Fitting a minibinder to a four-helix bundle protein

How does a binder cover a greasy patch that is bordered by charges of both signs? That is the problem posed by this site on a four-helix bundle protein from Planctomycetota. Alanine, isoleucine, leucine and phenylalanine lie among lysine, arginine and acidic residues, so a partner must bury nonpolar surface while leaving the charged groups either paired or in water.

The structures and changes in binding described here are all computational predictions, not measured results.

The target sequence is: MSDRIYSHRDLIVYQKSFAAGKRIFELSKSFPREEMFSLTDQVRRSSRSVSANIAEAWRKRRYEKHFCSTLNIAEAEAAETQVWLEYAAAHGYLNQKTAEDANGFYDEILKMIVSMIASPEKWCVQWRDKGTGRQGVKESRTEYISDDAPEIDQSELHSLSHPLPDSLSPCLPDSLSEEPEDPNA

The 66-residue minibinder starts as: NDYIDDESKLNSGQAWFIEALRDALKKKKVSEFSDAEIEEMRAEFRIFWGVSVSADEIKEILKKLQ

Predicted complex (target, then binder):
């Protein structure tokens, strides 16, 4: 289905990552006190960083490179959160089923982020010149076209077949993870 | 119609949400949840199932989990 996106809060990946962060906060209340400034602190930080970087990427969508690099940070924080959950299970702070379900949900978030990185033109602002391909993304004094609420169908891209459970490398983007020859920002 | 009839068919996020409800039920009975708590459960249900349900439907789910 296609809905208008008025802010990052309308992004399904944001909603899922925020819900996950809230659940991790609640679970981590039962972690031992000796972890307060170590594992507990780390898993709370990384899980919250997923949604924060998604929100940041949305605000950077004028430029595909910035959008993608910021989503890649969110991707890394999601994977880091999975590691902390695995340690929590290994230490007996979470039962194994809880940690597996949580990591499965983060796999879903990872697939969404990878899908957005793979097709950034769907999410980013289009500012193309018609002519010679010179782009002048001119930031006139106005805008930020802050009132633009694009309609985007978020429902289908998340169901792509996904990479494997060891989560070492869910996807390699084409040239987006490499230096572009023409860095225009 | 019945979103939790067969828990073995739930995906990981749905299973995780049901566990969160069971944890909450260790602390309170269904009748003790505030309207605000029920509304939060409704919002999270939508995130995990992709559909909206009523407050009464959330209460029915909670009763089934007791």
């Amino acid at each position: 289905m296609s809905d208008r996106i008025y802010s990052h809060r309308d992004l399904i990946v944001y909603q899922k990552s925020f819900a996950a962060g809230k659940r991790i906060f609640e679970l981590s209340k039962s972690f031992p006190r000796e972890e307060m400034f170590s594992l507990t602190d780390q898993v709370r930080r990384s899980s919250r960083s997923v949604s924060a970087n998604i929100a940041e990427a949305w605000r950077k969508r004028r430029y595909e490179k910035h959008f993608c690099s910021t989503l890649n940070i969110a991707e890394a924080e999601a994977a880091e959160t999975q590691v902390w959950l695995e340690y929590a299970a290994a230490h007996g702070y979470l039962n194994q089923k809880t940690a597996e379900d949580a990591n499965g949900f983060y796999d879903e978030i990872l697939k969404m982020i990878v899908s957005m990185i793979a097709s950034p033109e769907k999410w980013c602002v289009q500012w193309r010149d018609k002519g010679t391909g010179r782009q002048g993304v001119k930031e006139s004094r106005t805008e930020y076209i802050s009132d633009d609420a694009p309609e985007i169908d978020q429902s289908e891209l998340h169901s792509l077949s996904h990479p494997l459970p060891d989560s070492l490398s869910p996807c390699l983007p084409d040239s987006l993870s490499e230096e572009p020859e023409d860095p225009n920002a | 119609n019945d979103y939790i009839d067969d828990e073995s068919k739930l995906n990981s996020g749905q299973a995780w949400f049901i566990e969160a409800l069971r944890d909450a039920l260790k602390k309170k009975k269904v009748s003790e949840f505030s309207d605000a708590e029920i509304e939060e459960m409704r919002a999270e249900f939508r995130i995990f199932w992709g559909v909206s349900v009523s407050a009464d439907e959330i209460k029915e789910i909670l009763k089934k989990l007791q």

Two binder helices face the target. On the first, Trp16 lies against the nonpolar patch, while Glu19 and Asp23 form salt bridges with target Arg23. On the second, Glu40 and Glu44 pair with target Lys22, and the binder's Ile47 and Phe48 rest on target Ala19. Each mutant carries one or two swaps in the binder and is compared with the working design, meaning the best one so far.

What happens when Glu40, which pairs with target Lys22 from the second helix, is changed to Val? The mutant ranks worse and is set aside. Val40 finds no lasting partner, and the bridge between binder Glu19 and target Arg23 also disappears. A neutral side chain cannot offset a lysine's charge, which probably accounts for part of the loss.

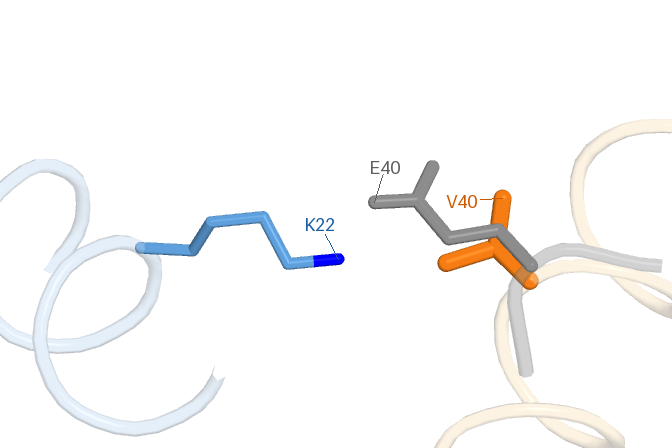
Glu40 to Val beside target Lys22, with the old side chain in gray, the new one in orange and the target in blue. Only one of the repeated predictions is pictured each time, with dashes for its possible hydrogen bonds; the text counts only contacts that most of the models share.

How does the first helix take Trp16 to Tyr together with Glu19 to Phe? The tryptophan touches target Ala20, Arg23, Ile24, Leu27, Asp101, Ala102 and Phe105, while the glutamate bridges to target Arg23 and hydrogen-bonds to target Thr98. Computed binding goes down steeply, and the binder can no longer be placed reliably. The smaller ring at 16, the lost charge at 19 or both could be responsible.

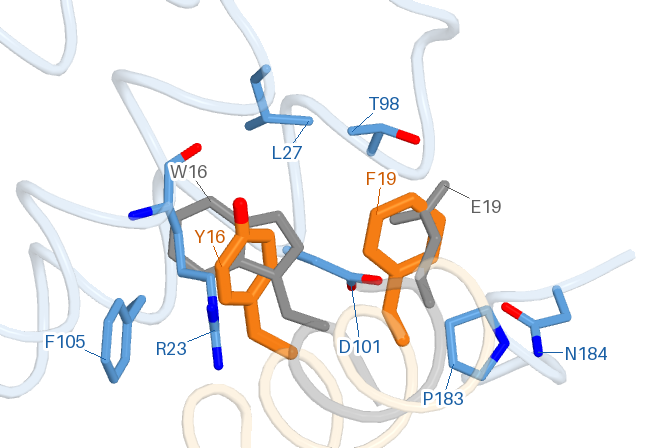
Trp16 to Tyr and Glu19 to Phe, with target residues including Arg23, Leu27, Thr98, Asp101 and Phe105.

What about Ser31 to Glu, in a loop with no steady target contact, along with Phe48 to Tyr, whose ring lies on target Ala19 and Phe105? This mutant ranks better and becomes the working design. Glu31 stays clear of the target, and Tyr48 keeps the same partners. Tyrosine preserves the ring and adds a hydroxyl that may suit a partly exposed position, but the contacts do not explain the gain or show which swap supplies it.

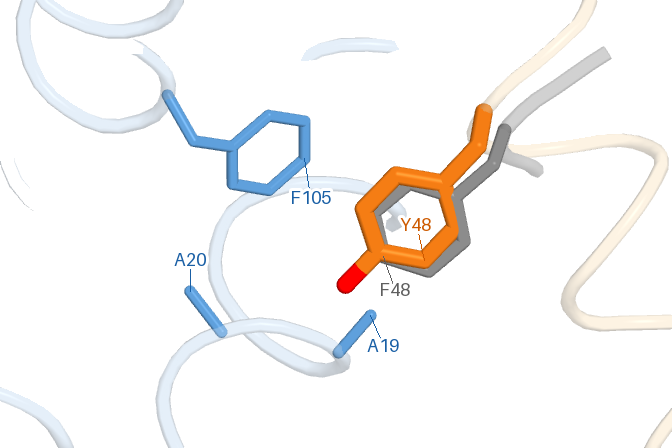
Phe48 to Tyr with target Ala19, Ala20 and Phe105.

Binder Glu19 pairs with target Arg23 but also sits near the like charge of target Asp101, and binder Ala20 touches the same arginine. What follows from Glu19 to Ala with Ala20 to Leu? Predicted affinity decreases sharply, so neither is kept. Ala19 loses its hold on the target, while Leu20 lies against the arginine. That arginine gives up binder Asp23 for binder Glu44 and Tyr48, and binder Ile47 slips off target Ala19. The new contacts apparently fail to replace the original network.

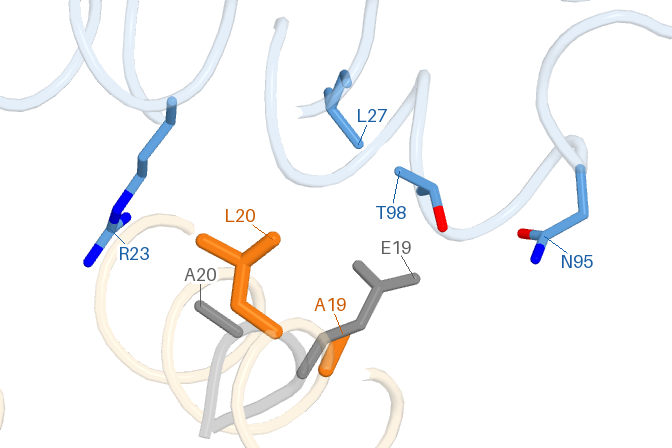
Glu19 to Ala and Ala20 to Leu with target Arg23, Leu27, Asn95 and Thr98.

How does Glu19 to Asp, which shortens the acid facing target Arg23 and Thr98, fare alongside Gln14 to Ile, at a first-helix position with no steady contact? The calculation strongly disfavors the pair and gives no trustworthy arrangement of the complex. Aspartate may be too short to reach both partners, although the isoleucine could also be at fault.

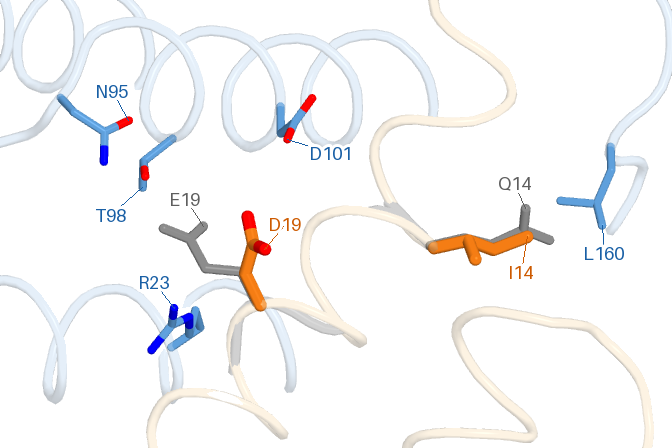
Glu19 to Asp and Gln14 to Ile, laid onto the earlier design's pose, with target Arg23, Asn95, Thr98, Asp101 and Leu160.

On the second helix, Glu44 forms a salt bridge with target Lys22. What does Glu44 to Ile do on its own? It is predicted to diminish binding greatly, leaving the binder's position uncertain. Isoleucine offers the lysine neither charge nor a hydrogen bond, so the missing ion pair is the likely cause.

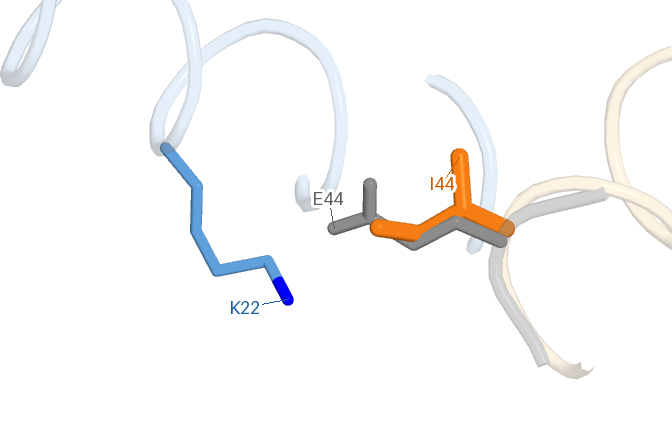
Glu44 to Ile, laid onto the earlier design's pose, beside target Lys22.

What if Ala20 to Tyr is combined with Ile47 to Tyr? The alanine touches target Arg23, and the isoleucine rests on target Gln15, Lys16 and Ala19, with a backbone hydrogen bond to that lysine. The mutant ranks far worse, and no dependable model of its interface emerges. Either bulky ring might crowd a place that held something smaller.

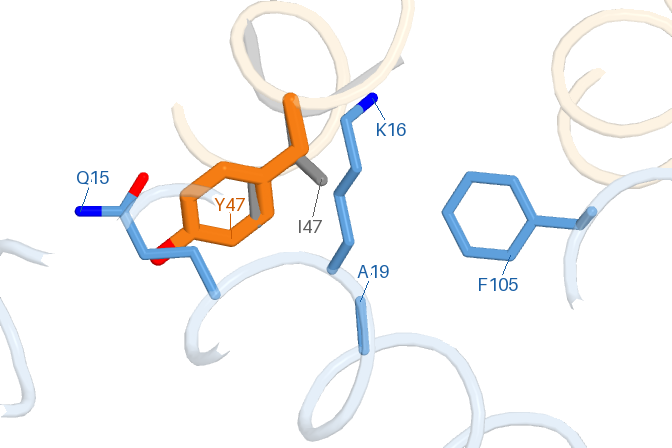
Ile47 to Tyr, laid onto the earlier design's pose, with target Gln15, Lys16, Ala19 and Phe105.

And what of two trims, Ser12 to Ala and Ile47 to Val? The serine sits on the first helix against target Asp101 and Gly104, and the isoleucine lies on target Gln15, Lys16 and Ala19. Computed binding goes far down, and the working design stays as it is. One swap removes a hydroxyl and the other a methyl group, but without a reliable structure this mutant cannot tell us which loss matters.

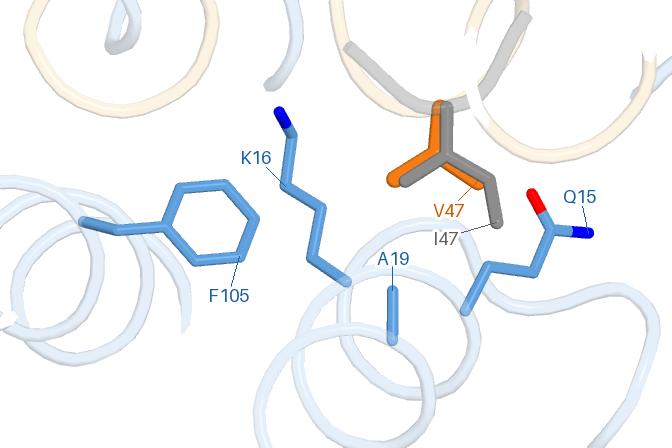
Ile47 to Val with target Gln15, Lys16, Ala19 and Phe105.

Glu44 to Gln turns an acid paired with target Lys22 into an amide. How does it do together with Arg46 to Leu, at a second-helix position with no steady partner? The mutant is heavily disfavored by the calculation. Gln44 only grazes the lysine, Leu46 makes no lasting contact, and binder Ile47 leaves target Ala19. Since isoleucine at 44 also fares badly, lost charge is a plausible common cause, though the leucine may contribute.

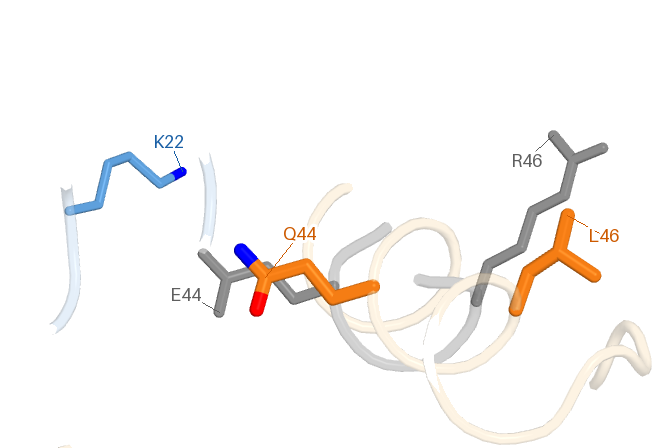
Glu44 to Gln and Arg46 to Leu with target Lys22.

What does Glu44 to Asp, a shorter acid opposite target Lys22, bring? Predicted affinity increases, and Asp44 joins the working design. The salt bridge remains. Aspartate has one fewer rotatable bond, so it may give up less freedom in making the same pair. Together, the swaps at 44 suggest that the charge matters and that a short side chain delivers it well.

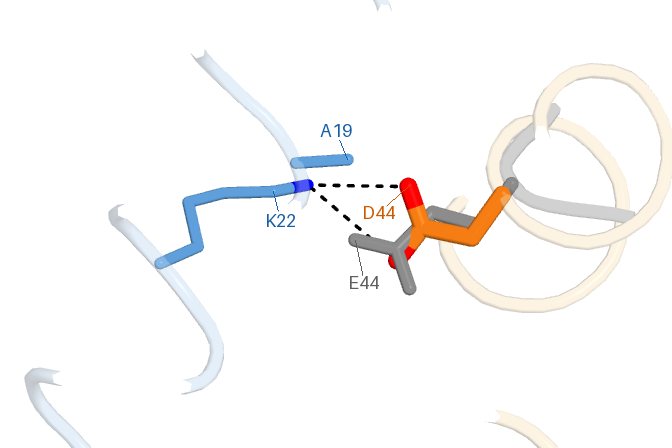
Glu44 to Asp with target Ala19 and Lys22.

Binder Glu40 pairs with that same lysine. What comes of Glu40 to Asp, joined by Ile47 to Met at the position touching target Gln15, Lys16 and Ala19? This mutant ranks far worse. Asp40 keeps its bridge, and Met47 keeps target Gln15, Lys16 and the backbone hydrogen bond, but neither Met47 nor binder Tyr48 now covers target Ala19. Looser packing there may explain the drop, although the two swaps cannot be separated.

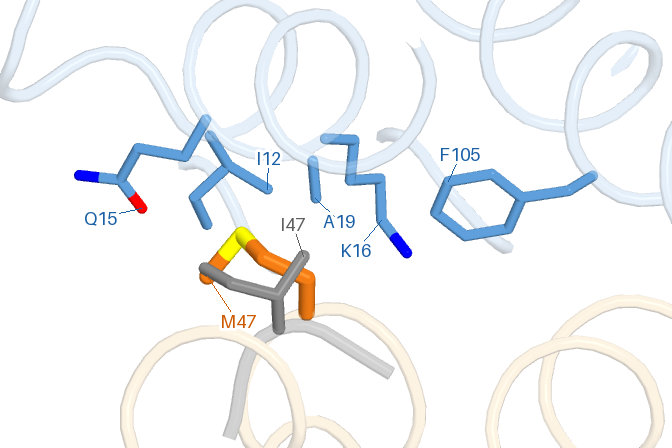
Ile47 to Met with target Ile12, Gln15, Lys16, Ala19 and Phe105.

How does the binder respond to Glu19 to Pro with Gly50 to Ala? The glutamate holds target Arg23 and Thr98, whereas the glycine, in a loop, just brushes target His158. Predicted affinity decreases greatly, with no convincing bound structure. Proline removes the acid and lacks the backbone NH that a helix uses, making it the likelier culprit, though the loop may also need glycine's flexibility.

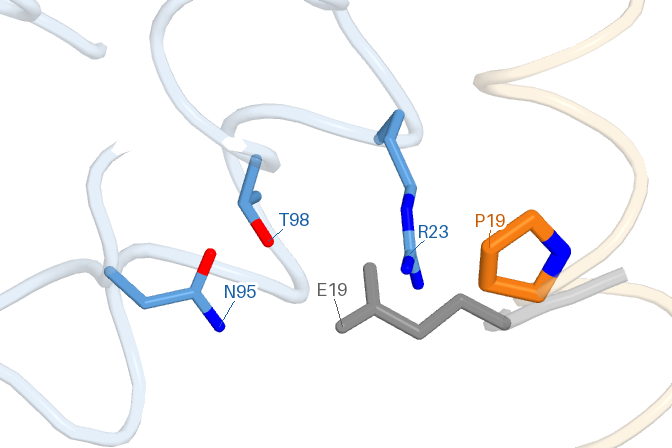
Glu19 to Pro with target Arg23, Asn95 and Thr98.

What is the effect of Trp16 to His, on the patch around target Ile24, Leu27 and Phe105, together with Glu19 to Gln, opposite target Arg23 and Thr98? The pair is predicted to diminish binding severely, and the binder finds no settled position. Histidine is smaller and more polar than tryptophan, and glutamine cannot form a salt bridge, so either could undermine the first helix's contacts.

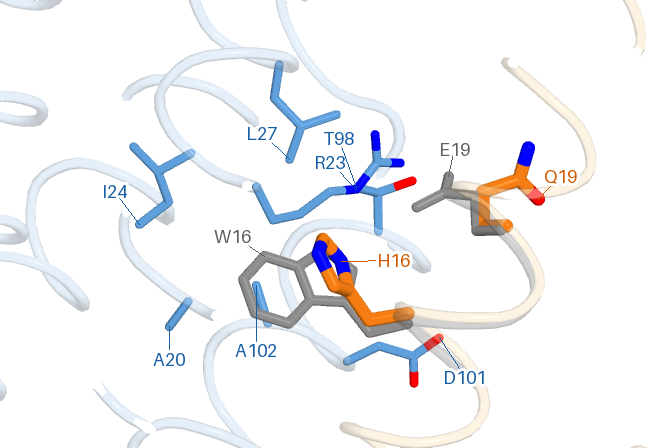
Trp16 to His and Glu19 to Gln, laid onto the earlier design's pose, with target Ala20, Arg23, Ile24, Leu27, Thr98, Asp101 and Ala102.

Binder Ile47 and Tyr48 share target Ala19, with the first also on target Gln15 and Lys16 and the second on target Phe105. Where do Ile47 to Leu and Tyr48 to Phe lead? Computed binding goes down by a wide margin, and both swaps are dropped. The new residues keep their other packing partners, but both lose the alanine, and the backbone hydrogen bond to target Lys16 is gone. Leucine's different branching may shift the helix, and undoing the earlier tyrosine swap may add to the cost.

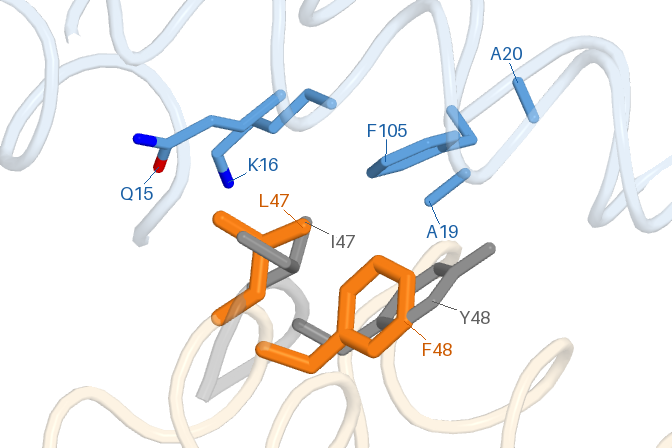
Ile47 to Leu and Tyr48 to Phe with target Gln15, Lys16, Ala19, Ala20 and Phe105.

What does Ala15 to Ser do, where the first helix lightly touches target Lys97 and Asp101? The mutant ranks about the same, and the working design keeps its alanine. Ser15 stays just as loosely in touch with both residues, so its hydroxyl seems to find nothing useful to do.

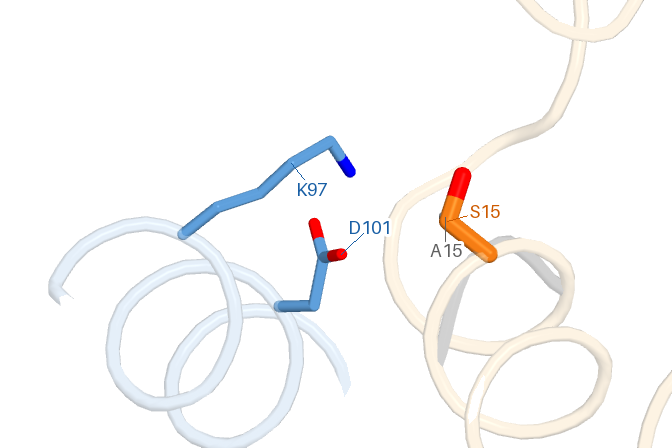
Ala15 to Ser with target Lys97 and Asp101.

How does Glu19 to His fare alone, replacing the acid that engages target Arg23 and Thr98? It is disfavored by the calculation and is not kept. His19 lies against target Asp101 and hydrogen-bonds to it, but gives up both former partners. The new bond appears to be worth less than the salt bridge and hydrogen bond it replaces.

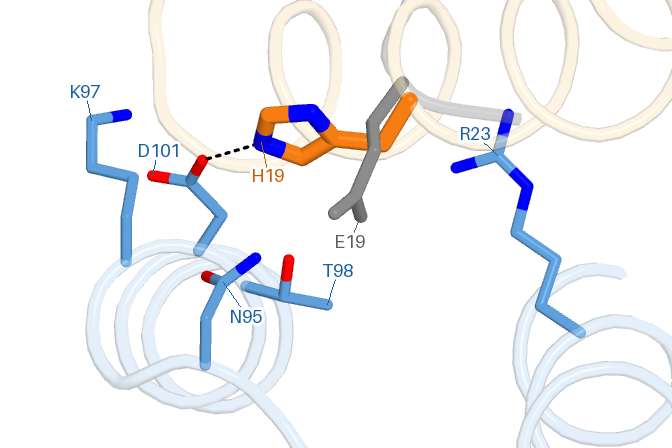
Glu19 to His with target Arg23, Asn95, Lys97, Thr98 and Asp101.

What happens with Ala43 to Glu, at a second-helix position lacking steady contact, plus Ile47 to Val, over target Gln15, Lys16 and Ala19? The pair is predicted to boost binding, and both swaps enter the working design. Glu43 gains no lasting partner. Val47 lets go of target Ala19 but keeps target Gln15, Lys16 and the backbone hydrogen bond, so the contacts do not explain the gain. Valine retains isoleucine's branching near the backbone, and the added acid might attract the target's basic residues from a distance. The result also casts suspicion on Ser12 to Ala in the earlier valine mutant, although the backgrounds differ.

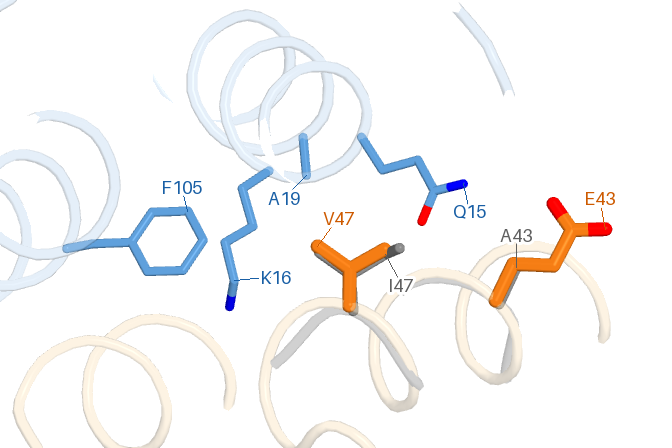
Ile47 to Val and Ala43 to Glu with target Gln15, Lys16, Ala19 and Phe105.

This last mutant is the best design overall and ranks far better than the start. It carries Ser31 to Glu, Ala43 to Glu, Glu44 to Asp, Ile47 to Val and Phe48 to Tyr. Its interface is predicted with confidence and includes a hydrogen bond from binder Arg46 to target Gln15.

Its sequence is: NDYIDDESKLNSGQAWFIEALRDALKKKKVEEFSDAEIEEMREDFRVYWGVSVSADEIKEILKKLQ

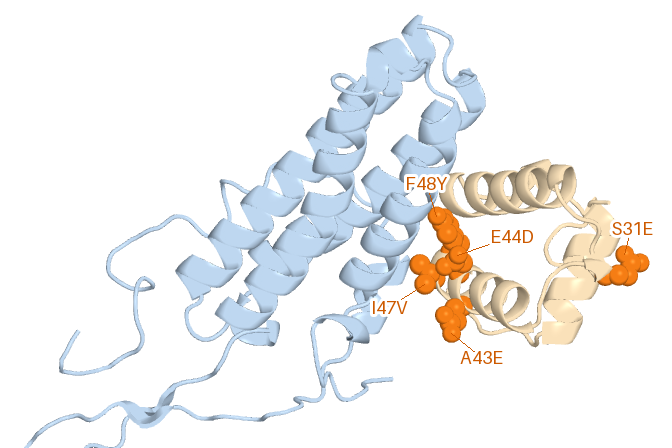
The final complex, with the target in pale blue, the binder in pale orange and the side chains that differ from the start as orange spheres.

So what does this target want from a binder? On the first helix, the predictions favor a large aromatic side chain, Trp16, on the nonpolar patch, with Glu19 and Asp23 pairing with target Arg23. Every mutant that replaces Glu19 ranks lower. So do those that change binder Ser12, Trp16 or Ala20, although these are only altered alongside other swaps, which makes the case for each less direct.

On the second helix, the predictions favor two acids at target Lys22, glutamate at 40 and the shorter aspartate at 44. They also favor a compact, beta-branched residue at 47 that keeps the backbone hydrogen bond to target Lys16, and a tyrosine at 48 whose ring covers target Ala19 and Phe105. The changes to avoid, by these calculations, are neutralizing the acids at binder positions 19, 40 and 44 and, less certainly, shrinking the ring at 16, enlarging the alanine at 20, or putting a bulkier, longer or differently branched side chain at 47.